User: The target is a seryl-tRNA synthetase-related bacterial protein from Clostridiaceae, possibly a single domain of it.

Target sequence: MKPKDQEVTYQIVKSLQVLSANDRGWTKEVNLVSWNGREPRIDIREWNHELNRMSKGMTLTREEATLLFKALQEHLEA

Starting nanobody, numbered sequentially along the chain: EVQLVESGGGLVQTGDSLRLSCAASGSDISNYLMAWFRQAPGKQRELVARVSSLGLTYYADFAKVRFTISRDTAKQTVYLQMSSLRPEDTAVYYCAVFGGPKSYWGQGTQVTVSS

The two are predicted to dock like this:
Amino acid sequence: MKPKDQEVTYQIVKSLQVLSANDRGWTKEVNLVSWNGREPRIDIREWNHELNRMSKGMTLTREEATLLFKALQEHLEA
Amino acid sequence: EVQLVESGGGLVQTGDSLRLSCAASGSDISNYLMAWFRQAPGKQRELVARVSSLGLTYYADFAKVRFTISRDTAKQTVYLQMSSLRPEDTAVYYCAVFGGPKSYWGQGTQVTVSS
């Protein structure tokens, strides 16, 4: 049983894509992340895995991810 | 609980090719981001390449043309194919697996490129 304490817990359930990286060890990533033991959601944020740090980011519901996919498809394939 | 073992390093000449392997044991790493890093003497460790669980890759600028990262999920193994090697590629190469919040690192394999 893992402890639950004062801080947010998370699990990167699946790595999907690395969008970019800089020379200071930060990567912009798309992952499936479970926050506080909740059902995994699409998550977009920067990570520094060497330092075990993360930026602020955005989680997307299934509906939001579907809408984002459609918008990007239309724009990039037009 | 994940152990990573790199192999495939050695002494080669400028212009040669070399394939590094990193085998994982312990827990299944199929869903995790995998990466190669390198560290030359007196320098800080730097990213070489990353590959996602979907096989999608990202490369440092110096590696984009000459290096290819790939993974074999069935074998729990990640590879780094290096070509057109140069003396500045001389370093210890480390495999890493990022299973957030836990990260796992191998002990490294030496690559030495003579002129």

Expert: The structures and binding effects are all computed rather than measured, and may be mistaken.

User: The first trial is S53K/F98M. The binder's S53, in CDR2, touches target K14 and hydrogen-bonds with S15, while F98, in CDR3, rests against target H49. What happens?

Expert: Predicted binding is greatly reduced, and the variant finds no reliable placement. Lysine may crowd the target strand or repel its K14, but losing the ring at 98 could also be responsible.

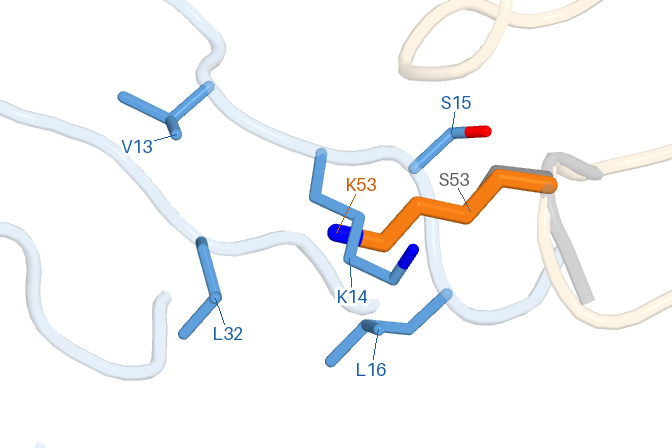
S53K near target K14, S15 and L16, with old side chains gray, new ones orange and target residues blue. In every panel, a dashed line is a polar contact in that particular model; the text counts only contacts that most of the models share.

User: What about S53L/G100N? Besides that same serine, it changes G100, whose backbone bonds to target Q11 and I12.

Expert: The modelled interface deteriorates badly, leaving no trustworthy pose. Both positions meet the target through their backbones, so either larger side chain might obstruct that close approach.

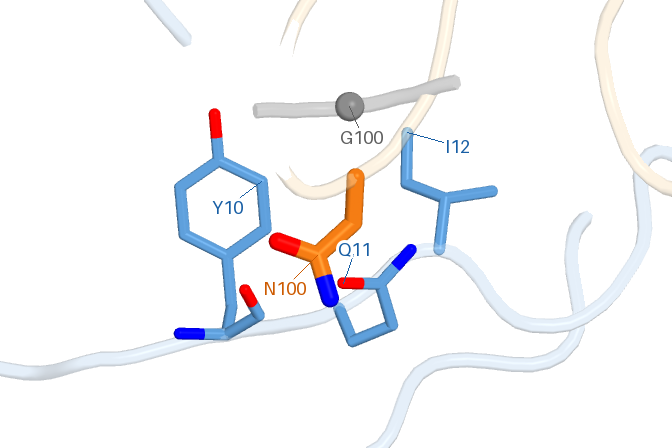
G100N beside target Y10, Q11 and I12.

User: In L54I/P101W, the original leucine lies against target L16 and the proline against target Y10. How does that compare?

Expert: It scores below the starting design. I54 still meets L16, and W101 reaches both Y10 and Q11. However, binder S52 loses its packing with L16, and Y58 and G99 lose hydrogen bonds to target A21 and Q11. The new shapes may disturb their neighbors.

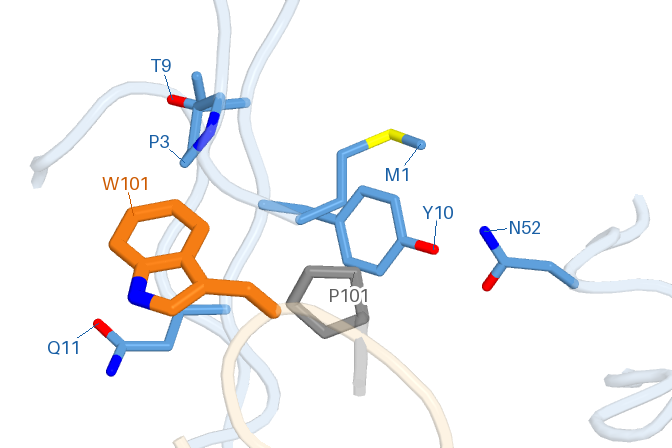
P101W with target Y10, Q11 and N52.

User: Next is N31E/S52N. Binder N31, in CDR1, touches target K14 and bonds to S15. S52 touches target S15 and L16 and bonds to the L16 backbone.

Expert: This is expected to hurt a great deal, and the binding geometry becomes uncertain. Glutamate looks like a partner for K14, but any attraction may be outweighed by disrupted hydrogen bonding along the strand.

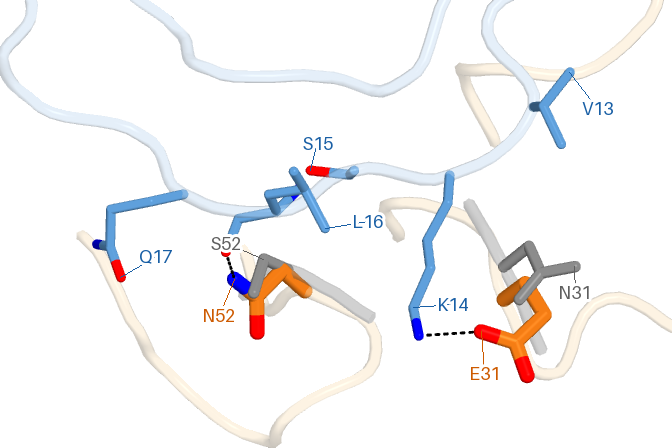
N31E/S52N along target K14, S15 and L16.

User: How does S53T/F98M do, replacing the serine at target K14 and S15 and the ring at H49?

Expert: It is computed to be highly unfavorable, with no dependable pose. Threonine keeps the hydroxyl, though its extra methyl may not fit. F98M also appeared in the first trial, so it could account for both results.

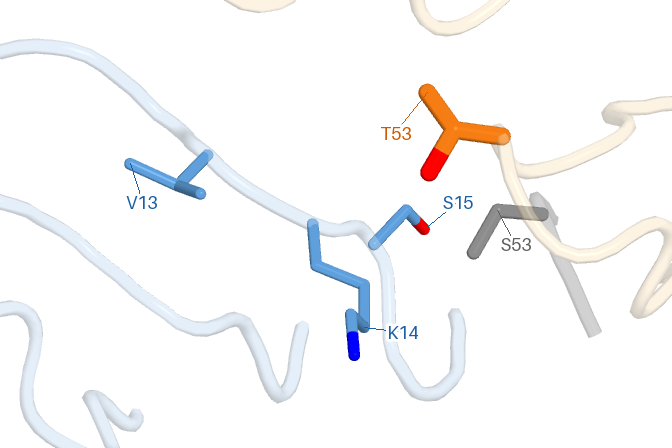
S53T next to target V13, K14 and S15.

User: And S53G alone, removing the side chain beside target K14 and S15?

Expert: The modelled interface improves, making this the running best. G53 keeps the backbone-to-backbone bond with S15 and gives up serine's other contacts. Binder L54 now reaches K14, although L33 loses a bond to S15. Glycine probably lets the loop settle more comfortably against the strand.

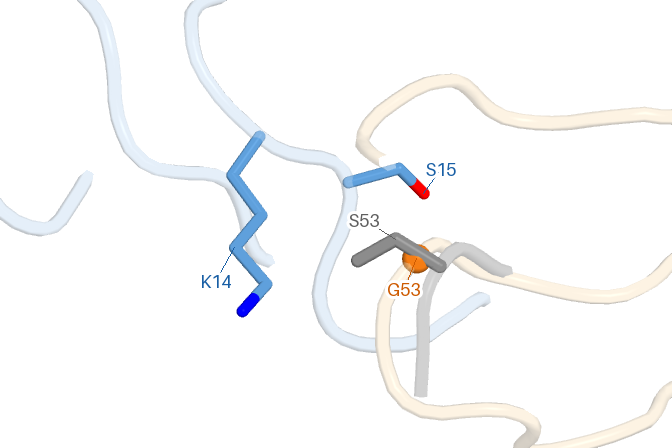
S53G at target K14 and S15.

User: With G53 carried forward, binder P101 touches target Y10 and Q11. What does P101G do?

Expert: Predicted binding drops sharply, and the nanobody cannot be placed with confidence. The swap removes the side chain facing Y10 and makes three glycines in a row, which plausibly leaves CDR3 too floppy.

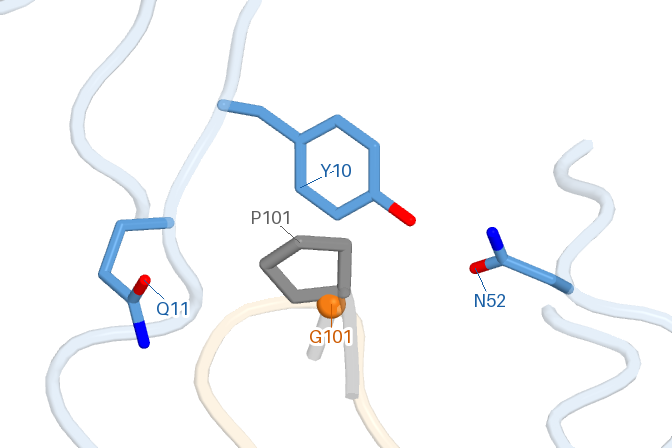
P101G near target Y10, Q11 and N52.

User: Then comes L33W/F98K, where L33 contacts target V18 and F98 contacts target H49.

Expert: It scores far below the running best and yields no credible pose. Tryptophan may be too large for the space by V18, and lysine offers H49 no flat ring. Either could be the cause.

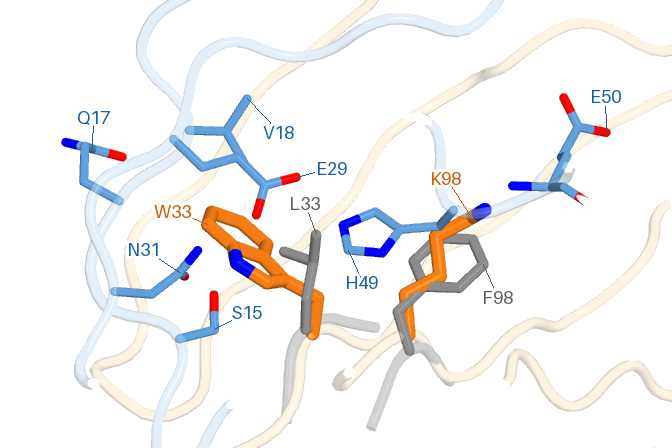
L33W/F98K with target S15, V18, H49 and E50.

User: What about G53Q/L54V? The glycine bonds to the target S15 backbone, and the leucine touches K14 and L16.

Expert: A large loss of binding is predicted, with the pose unresolved. Glutamine puts bulk where removing a side chain helped, while the shorter valine may not span K14 and L16.

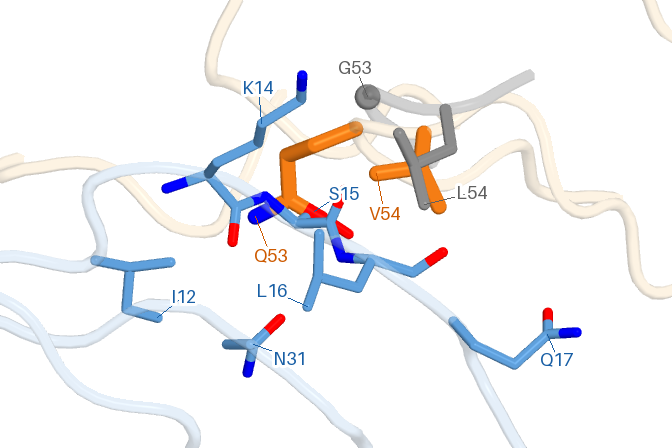
G53Q/L54V beside target K14, S15 and L16.

User: In L56V/Y58W, L56 leans on target Q17. Y58 covers target V18, S20 and A21, and bonds to the A21 backbone.

Expert: The pair is computed to be very unfavorable, and no convincing placement emerges. Valine might fall short of Q17, or the broader ring might fit the strand poorly.

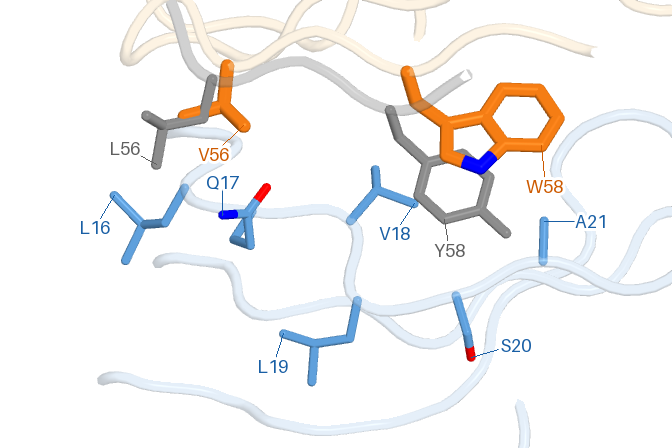
L56V/Y58W along target Q17, V18, S20 and A21.

User: How about G99I/S103T? The G99 backbone bonds to target Q11, and S103 bonds to the backbone of target H49.

Expert: Predicted binding is essentially unchanged, so the running best stays. T103 preserves the H49 bond, as suits another small hydroxyl residue. I99 makes no lasting target contact and G100 loses its Q11 bond, while binder Y32 gains contact with target V13. These changes may offset each other.

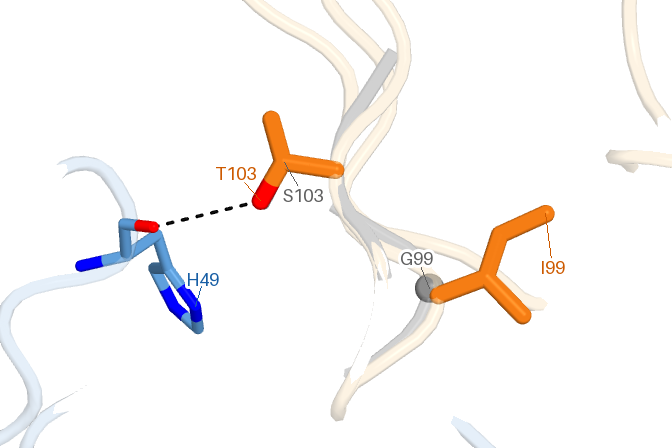
G99I/S103T, with target H49.

User: Next is S52E/F98H, changing the serine that bonds to the target L16 backbone and the phenylalanine against H49.

Expert: The modelled interface deteriorates severely, with no pose to rely on. A long, charged glutamate probably cannot stand in for serine so near the strand. Histidine keeps a ring but is more polar, which may also matter.

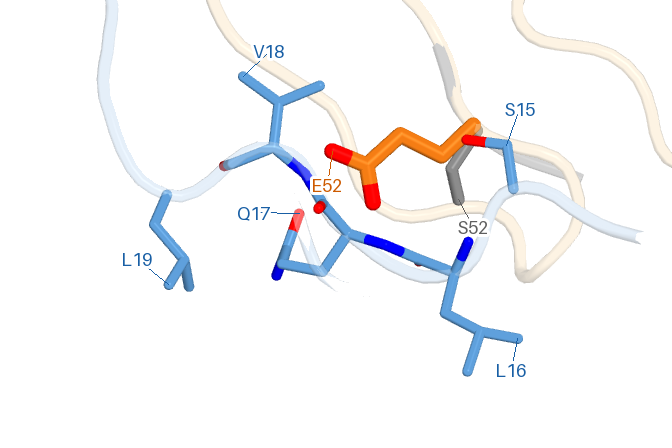
S52E near target S15, L16 and Q17.

User: What of N31I/S103Y? N31 touches target K14 and pairs with the S15 backbone, while S103 bonds to target H49.

Expert: This is expected to hurt heavily, and the placement is again uncertain. Branched isoleucine could distort the backbone pairing, or tyrosine could hold its hydroxyl too far out to replace serine's.

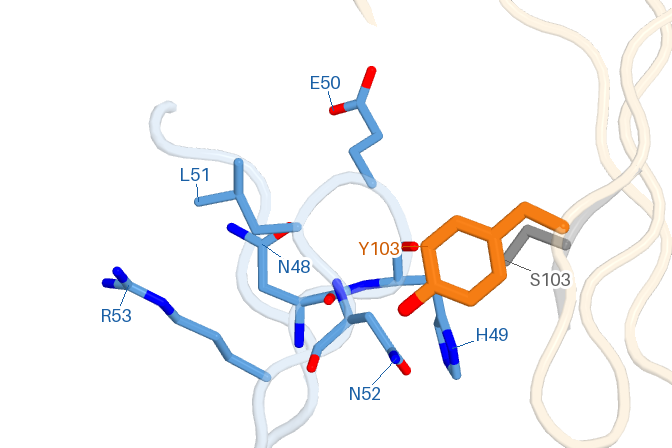
S103Y by target N48, H49 and E50.

User: Now P101S/K102S. The proline touches target Y10 and Q11, and the lysine has no persistent target contact.

Expert: Predicted binding is improved, and both swaps join the running best. S101 still meets Y10, S102 stays off the target, and G99 and G100 lose their bonds to Q11. These contacts do not explain the gain. Serine may relax the loop without glycine's floppiness, or removing the lysine's charge may help.

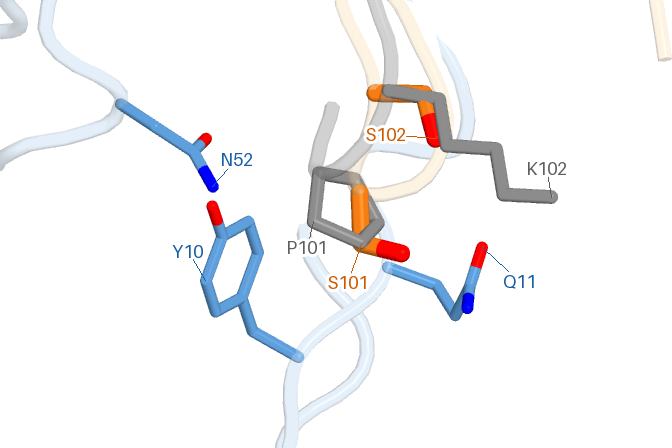
P101S/K102S near target Y10, Q11 and N52.

User: How does N31F/F98V fare, given N31's contacts with target K14 and S15 and F98's with H49?

Expert: It falls far below the running best in predicted binding, without a settled pose. Phenylalanine may be too bulky at the strand, and valine too short to reach H49.

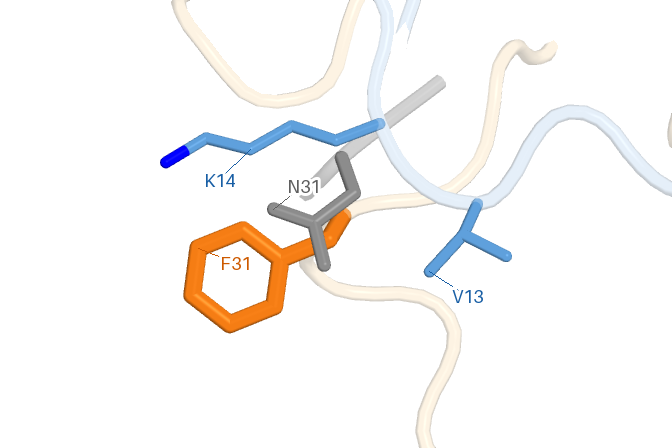
N31F beside target V13 and K14.

User: In R50Y/Y58I, R50 currently touches target T27. Y58 lies over target V18, S20 and A21, with its bond to the A21 backbone.

Expert: The pair is computed to be favorable and becomes part of the running best. Y50 contacts both V18 and T27, while I58 keeps V18 and S20 but lets go of A21. Better nonpolar cover around V18 probably outweighs the lost bond, though neither swap can be credited alone.

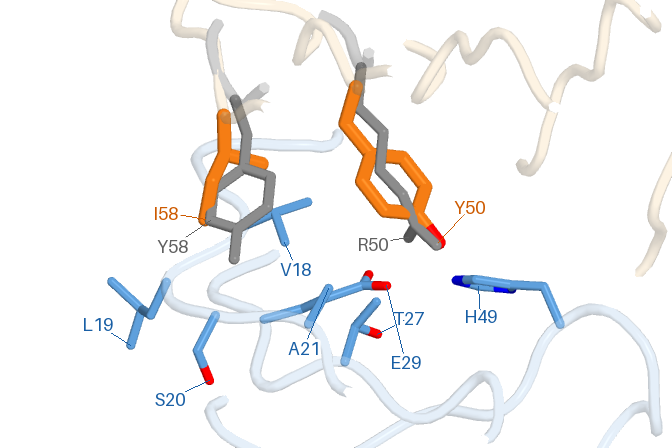
R50Y/Y58I around target V18, S20, A21 and T27.

User: And S52W/S103N? S52 touches target S15 and L16 and bonds to the L16 backbone, and S103 bonds to the H49 backbone.

Expert: It scores far below the running best, and the pose shifts. W52 now lies on target V18, S20 and A21 and bonds to the L19 backbone, while N103 adds contacts with H49. But binder G53 and L33 lose S15, and Y50 loses V18. Tryptophan's bulk likely displaces the nanobody, at a cost the new contacts cannot repay.

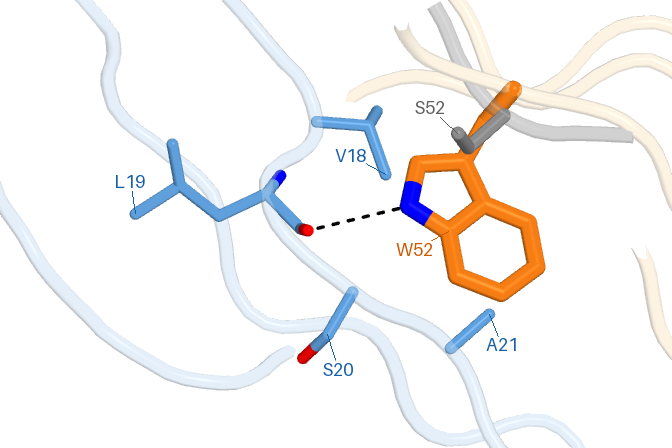
S52W with target V18, L19, S20 and A21.

User: Which design is best overall?

Expert: The one carrying R50Y/S53G/Y58I/P101S/K102S. It scores far above the start, and its interface is predicted with confidence.

Its sequence: EVQLVESGGGLVQTGDSLRLSCAASGSDISNYLMAWFRQAPGKQRELVAYVSGLGLTIYADFAKVRFTISRDTAKQTVYLQMSSLRPEDTAVYYCAVFGGSSSYWGQGTQVTVSS

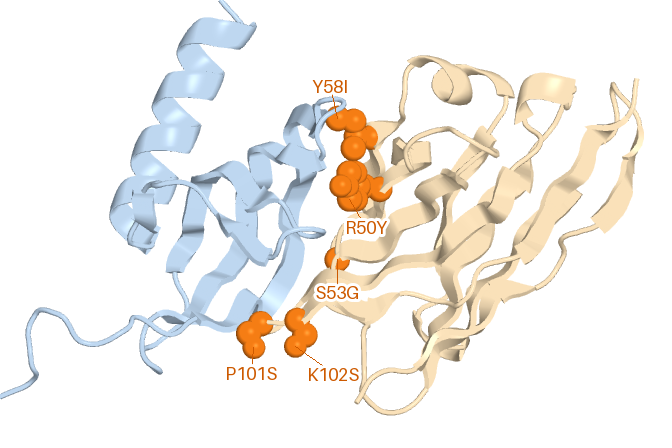
The final complex, with the target pale blue, the binder pale orange and side chains that differ from the start as orange spheres.

User: What does this target want from a binder?

Expert: The predictions favor a close fit along the target strand from Y10 to S20. Binder N31 and G53 pair with the S15 backbone, S52 bonds to the L16 backbone, and G100 pairs with I12. Small residues suit these places, especially glycine at 53.

Around those bonds, the models favor nonpolar or aromatic side chains: binder L33, Y50 and I58 around target V18, L54 against K14 and L16, and L56 against Q17. In the best design, S101 meets target Y10 and bonds to Q11, with an uncharged serine following it.

At the target's H49 and E50 loop, the favored arrangement has binder F98 against H49, a small hydroxyl residue at 103 bonding to the H49 backbone, W105 against E50, and R45 forming a salt bridge with E50. The last two were never varied.

The predictions argue against glycine at 101, extra bulk at 31, 52 or 53, and replacing F98. Only the glycine was tried alone, so the other warnings are less certain. They also discourage gaining contacts at the expense of the backbone pairing with S15.